# Minibinder design against a Nephila pilipes SOCS box protein

The target was a SOCS box domain-containing protein from Nephila pilipes, or possibly one domain of it. The site was a mostly helical surface, with aromatic and aliphatic side chains interspersed with charged ones.

Target sequence: MDSDALSKPYREGLVTKERFYLHIQFFRIYFYCRFSSARISMQLIWRAIPDAFITLRELTEAYGSMMSTQELRSLTEFFSDAMGEETIISQPRTLKHLSRVRVRCVMEGNGTLSPETLNKLFVPRDIRSYLRLLE

Starting design, a minibinder of 73 residues: MSSLKGKNKLTKKNKERVKASAKYFKKFRKENKKDGKFSDKELKFNQAAPINYLSLLFDVSLDEVEKEFKKYL

This is the structural model for those sequences.
Amino acid sequence: MDSDALSKPYREGLVTKERFYLHIQFFRIYFYCRFSSARISMQLIWRAIPDAFITLRELTEAYGSMMSTQELRSLTEFFSDAMGEETIISQPRTLKHLSRVRVRCVMEGNGTLSPETLNKLFVPRDIRSYLRLLE
Amino acid sequence: MSSLKGKNKLTKKNKERVKASAKYFKKFRKENKKDGKFSDKELKFNQAAPINYLSLLFDVSLDEVEKEFKKYL
């Protein structure tokens, strides 16, 4: 399979550019799992973005001609395990989570998104920890 | 035979990032020979993913990124 084959679902309009970007980012993380803390990297990404979780159904529809059902299941199980939310993968992201993403987005825009700045926020400790993506 | 289009050429800085990505894949492939966890098909998929990612990120054609990436395999 060449690199052009992987982009076929995006080129054919089966997935948006943003969703394809997310797919290939996570494919790279999955394949790196033996070299680094790929699980932690994936967890942190999921905690930082508002996007709906990646499902087995969407991967099968997009990449089923390129990957076996077993390979796709393994990918999906890895994604779910990193988040610990396999039973709600098809549900919208929680309001608490979306609020975190929004707060961090505003802070990033102001140039104030850093561990030091987050530790100075006048909020309870568990909220500071959550905003730092530690939960 | 359509490929991802891009408006830009690879800058010197972005060529360094393509090189770094290719070296990580090369290391991954070498480690895979030790334990055989991934098939040849899966390794080719793993090669294609970073090339597509960098093409989109830099807004550079897939062909140009792939050509640069392969220099370091």

All structures and binding outcomes here came from computation, not from experiment. At the start, the binder's helix 2 lay along target L6, F20, Y21, I24, F27, R28 and F31. Helix 1 and the following loop reached target F31 and R34, while helix 3 met target S3 and D4. Each candidate was built from the best design so far and compared with it. Residues belong to the binder unless identified as the target's.

Candidate 1. With Y24->M, L56->F and E66->Q, predicted affinity was about the same, and the starting design was kept. In helix 2, F56 retained leucine's contacts with target K17, F20 and Y21 and added target Y10. M24 sat more firmly against target Y32, and Q66 preserved the hydrogen bond to target S3. The gains may have been offset by D63 approaching the similarly charged target D4.

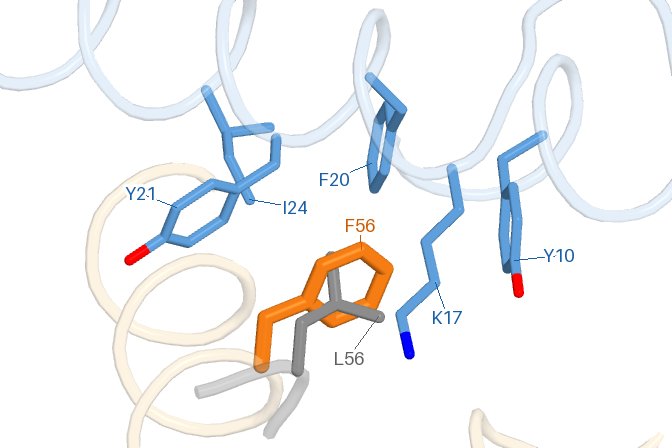
L56->F beside target Y10, K17, F20 and Y21, with the old side chain gray, the new one orange and target residues blue. These views use one predicted model apiece and draw its polar contacts as dashes; only those that persist from model to model count as bonds in the text.

Candidate 2. S2->K and F38->M gave a comparable predicted binder and were not adopted. Position 2 bonded to target R11 through its backbone, as it still did with lysine. In the loop after helix 1, F38 had rested against target F31 and R34, whereas methionine only grazed the former. The contacts did not explain why this cost so little.

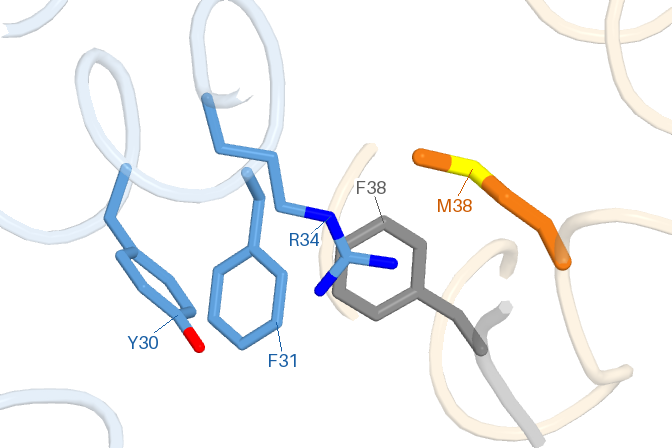
F38->M with target Y30, F31 and R34.

Candidate 3. The combination of N32->Q, A48->Q and L62->R underperformed in silico and could not be placed reliably on the target. Beforehand, A48 in helix 2 had fitted against target S3 and L6, L62 had covered target S3 and D4, and N32 had skimmed target R34. Longer polar side chains may have crowded the target's N-terminal helix.

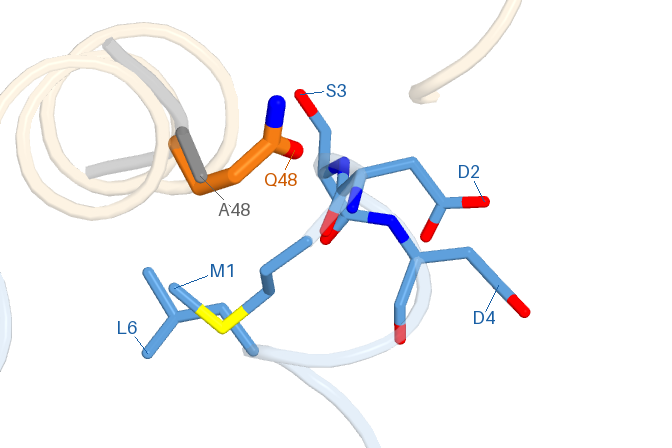
A48->Q laid onto the earlier design's pose, near target S3, D4 and L6.

Candidate 4. K44->V with Y53->H made a poorer predicted binder, with an uncertain binding mode. K44 had hardly reached target M1, but Y53, further along helix 2, had lain against target Y21, I24, Q25 and R28. A smaller, more polar ring plausibly filled that patch less well, although the valine could also have contributed.

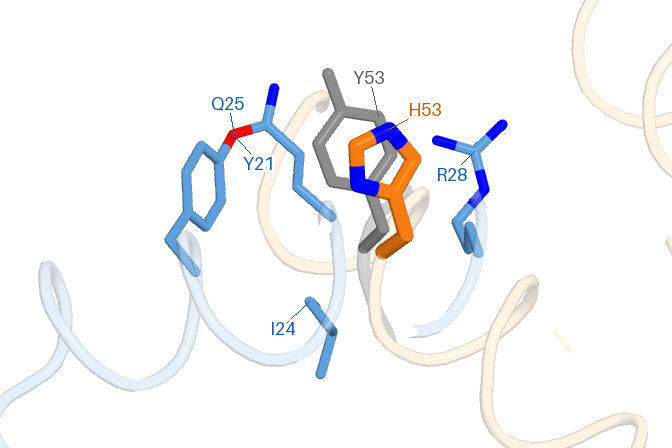
Y53->H superimposed on the earlier pose, with target Y21, I24, Q25 and R28.

Candidate 5. S21->E with F45->I made a better predicted binder, and both were carried forward. In helix 1, a serine with only marginal contacts became a glutamate that formed a salt bridge with target R28. In helix 2, I45 kept target F31 and M67 but gave up phenylalanine's contacts with target M1, L6 and F27. The new charge pair was a plausible source of the gain, though neither substitution was tested alone.

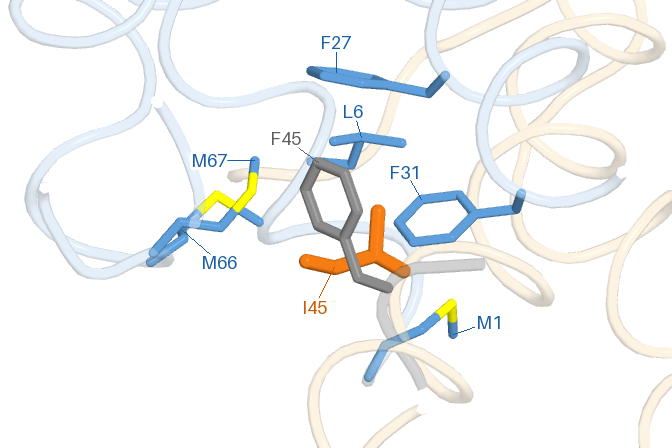
F45->I among target M1, L6, F27, F31 and M67.

Candidate 6. After S3->P and K41->E, predicted affinity was lower, and the binder sat differently on the target. K41, early in helix 2, had formed a hydrogen bond to the backbone of target M66 and a salt bridge with target E71. Glutamate held no lasting contact, perhaps because the reversed charge was repelled. Binder position 3, formerly at the fringe of the interface, now met target S3 and I24.

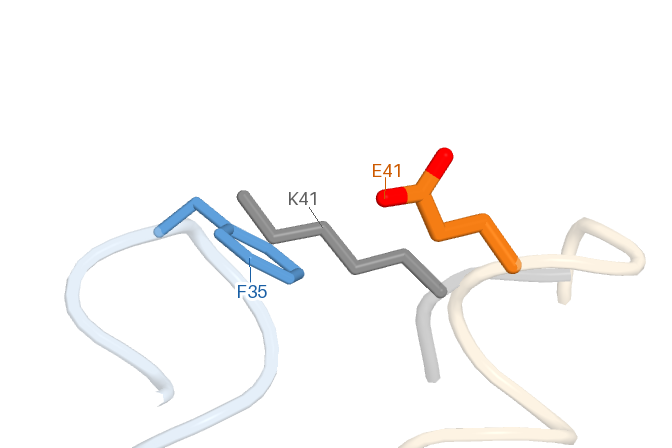
K41->E near target F35, with the old binder laid onto the new pose.

Candidate 7. The set F38->L, E42->H and N52->Y underperformed by a wide margin in silico, yielding no dependable complex. F38 and E42 had both touched target F31, while N52 in helix 2 had hydrogen-bonded to the backbone of target S3 and contacted target F20. Tyrosine may have been too large to replace that compact amide, but its effect could not be separated from the others.

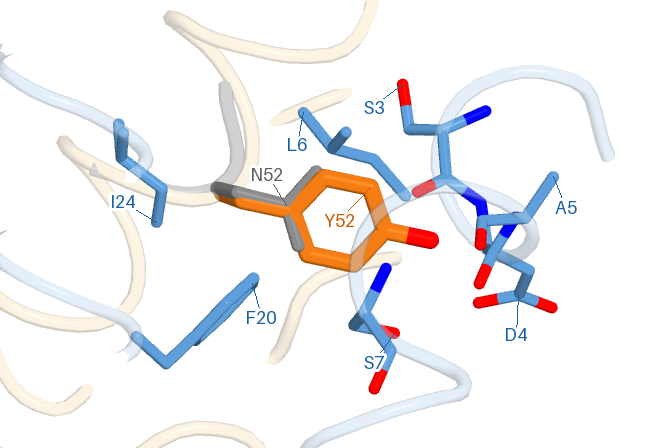
N52->Y overlaid on the earlier pose, beside target S3, L6, S7 and F20.

Candidate 8. F28->Y and N52->S produced a much poorer predicted binder whose placement was unresolved. F28 in helix 1 had leaned on target F31 and Y32, where an added hydroxyl might have been awkward to bury. Serine at position 52 was possibly too short to reach the backbone of target S3 as asparagine had.

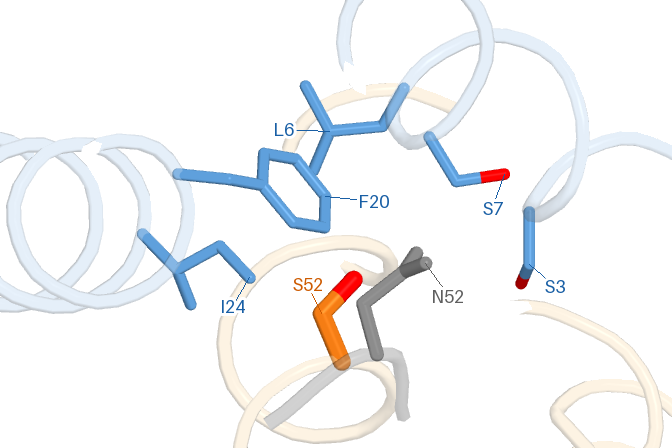
N52->S on the earlier design's pose, with target S3, L6, F20 and I24.

Candidate 9. With E42->W and I45->Y, predicted affinity was lower. Both helix 2 positions lost contact with target F31: W42 lay against target L75 instead, and Y45 against target M66 and M67. F38 also came away from target F31 and R34. The bulky rings seemed to loosen the binder's hold around target F31.

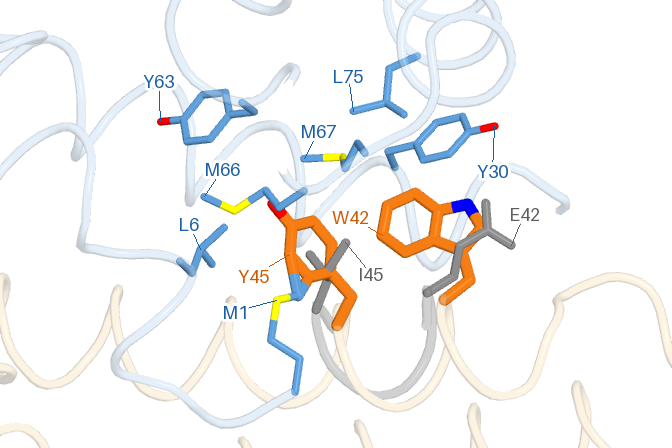
I45->Y and E42->W with target Y30, M66, M67 and L75.

Candidate 10. The pair F38->W and E66->N strongly underperformed in silico, and no trustworthy arrangement emerged. Tryptophan may have overfilled the space F38 had occupied beside target F31 and R34. In helix 3, asparagine may have fallen short of target S3, to which the longer glutamate and glutamine had both hydrogen-bonded.

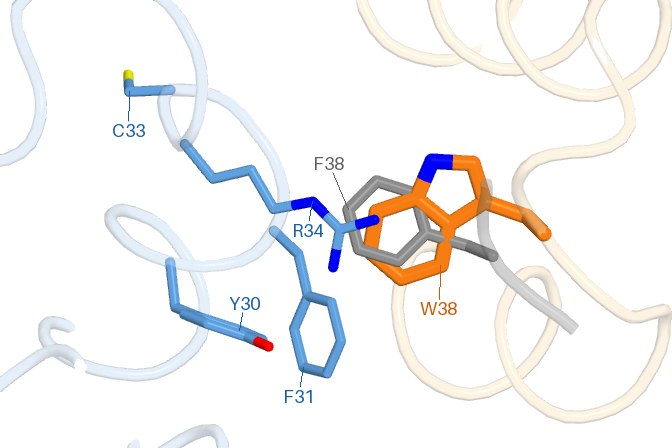
F38->W beside target Y30, F31, C33 and R34.

Candidate 11. R17->F, N32->D and N46->R left predicted affinity far lower and the binder's position in doubt. N32 in helix 1 had hydrogen-bonded to target R34, and N46 in helix 2 had sat against target F31, where a long, charged arginine might not fit. Removing R17 from beside the positive target R28 could have eased repulsion, but any such benefit was outweighed.

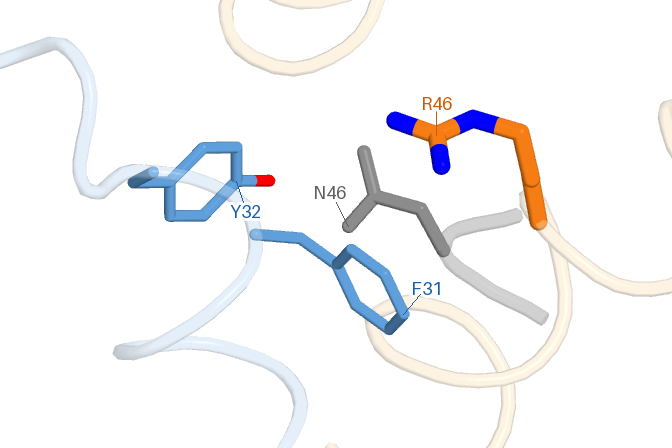
N46->R laid onto the earlier pose, next to target F31 and Y32.

Candidate 12. Y24->R, F28->M and E42->M gave a much better predicted binder, which became the best design so far. E42 had held a negative charge close to target E71. Methionine kept the contact with target F31 and also nestled against target M67 and E71, so a flexible, uncharged side chain probably suited this spot. R24 and M28 in helix 1 both contacted target Y32 and may have shared in the gain, although R24 lay near the positive target R28.

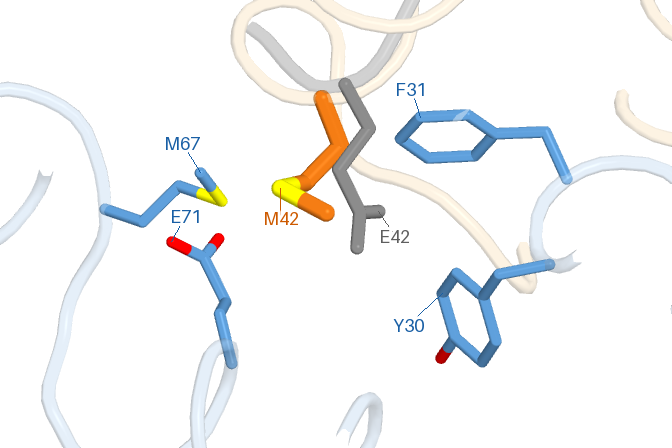
E42->M among target Y30, F31, M67 and E71.

Candidate 13. The design carrying K37->Y, N52->F and L56->Y underperformed in silico, and its pose shifted. F52 spread over target S3, L6, S7, F20 and I24 but lost asparagine's hydrogen bond to the target backbone. Y56 traded target F20 for target K17, and Y37 in the loop added target R34. The wider contact apparently did not compensate for lost polar links, which included the salt bridge from K41 to target E71.

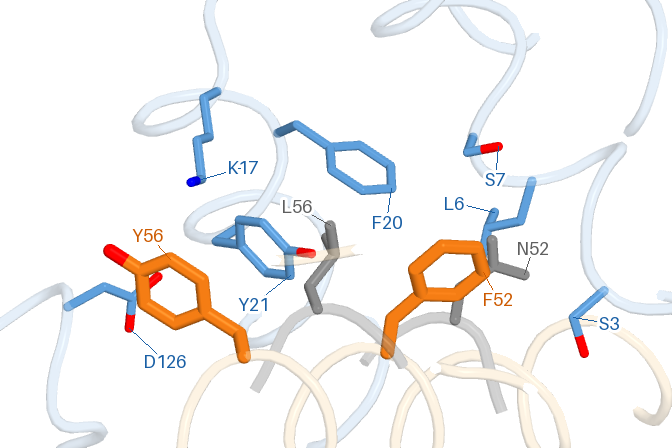
N52->F and L56->Y with target S3, L6, S7, K17, F20 and Y21.

Candidate 14. Following F38->H and K44->Y, predicted affinity was much lower. Y44 in helix 2 engaged target M1, D2 and A5 and hydrogen-bonded to the backbone of target D2, where lysine had made little contact. H38, however, only brushed target Y30 and F31, against which phenylalanine had been well seated, and K41 lost its salt bridge with target E71. Either substitution could have been responsible.

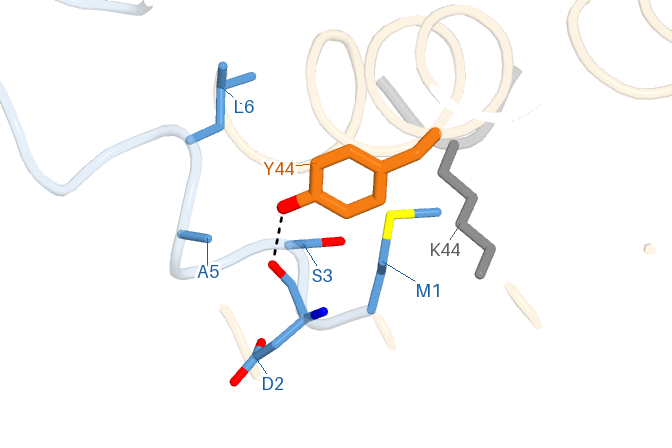
K44->Y near target M1, D2, S3 and A5.

Candidate 15. The pair A49->V and L57->T outperformed the best design so far in silico and was carried forward. Valine kept alanine's contact with target R28 and extended to target F27. Threonine hydrogen-bonded to target Y21, which leucine had scarcely reached. L56 also gained target K17 and I24, and N32 bonded to the backbone of target F31. Together, these modest helix 2 substitutions appeared to tighten the fit.

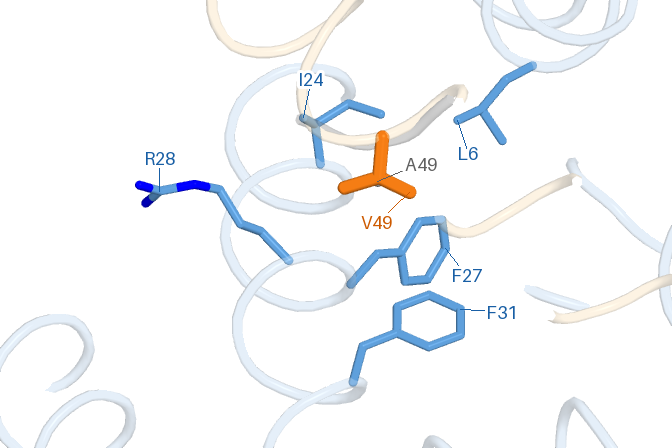
A49->V among target I24, F27, R28 and F31.

Candidate 16. V18->I and D40->E left predicted affinity essentially unchanged and were not retained. Neither position, in helix 1 and helix 2 respectively, held a persistent target contact before or after. Conservative substitutions away from the interface presumably had little to act on.

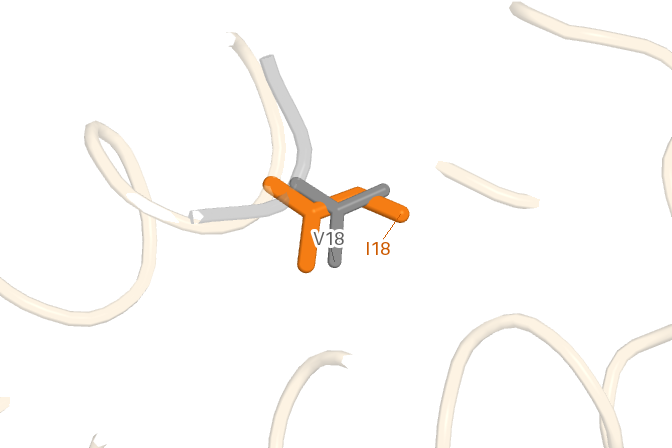
V18->I, with no target residue close enough to be drawn.

Candidate 17. R24->V, K44->Y and L62->K made a far poorer predicted binder. Y44 replaced a glancing contact with hydrogen bonds to the backbone of target M1, D2 and S3. K62 kept leucine's contacts and added a hydrogen bond to target S3 and a salt bridge with target D4, while V24 still met target Y32. K37 approached the positive target R34 and L56 lost target I24, but the contacts did not explain so large a drop.

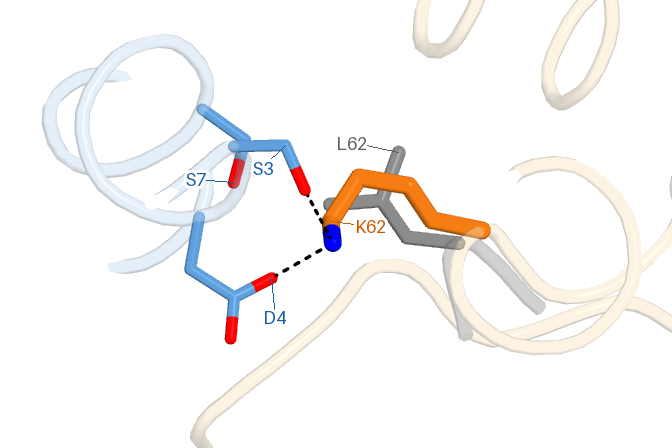
L62->K beside target S3, D4 and S7.

Candidate 18. With E21->S and L56->F, the design underperformed in silico. Serine lost the salt bridge with target R28, and F56 kept target K17, F20 and Y21 but not target I24. L56->F had been tolerated in candidate 1, so the missing salt bridge was the likelier cause, although the surrounding sequences differed.

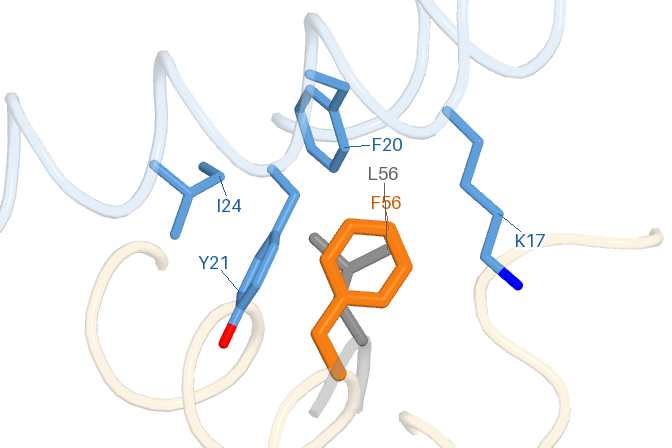
L56->F with target K17, F20, Y21 and I24.

The best design overall was candidate 15, a far better predicted binder than the start, with a confidently modelled interface. It carried S21->E, Y24->R, F28->M, E42->M, F45->I, A49->V and L57->T.

Final sequence: MSSLKGKNKLTKKNKERVKAEAKRFKKMRKENKKDGKFSDKMLKINQAVPINYLSLTFDVSLDEVEKEFKKYL

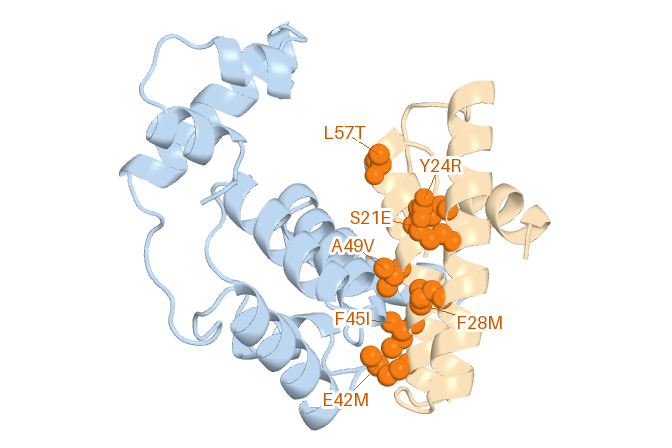
The whole final complex, with the target pale blue, the binder pale orange and side chains that differ from the start as orange spheres.

For this target, the predictions favored a helix 2 with moderately sized nonpolar side chains: M42 near target F31, M67 and E71, I45 against target M67, and V49 against target F27 and R28. Alongside them, a small A48 fitted the target's N-terminal helix, while aromatic Y53 and aliphatic L56 covered target Y21 and I24. F38 in the loop met target Y30 and F31, and methionine was the only replacement there found in a candidate that held its ground.

The predictions also favored well-placed polar groups: an acid at position 21 for target R28, asparagine at 52 for the backbone of target S3, and threonine at 57 for target Y21. At the edges, E31 and D35 paired with target R34, and D59 with target K17, though these positions were never varied.

Predicted affinity was lower in candidates with large aromatics at both 42 and 45, an acid at 41, a positive charge at 46 or 62, or any of the tested replacements for K44, A48, N52 or Y53. Because substitutions always came in groups, these preferences remained inferences. Overall, the predictions favored a close fit that preserved the polar anchors over bulk that simply added contacts.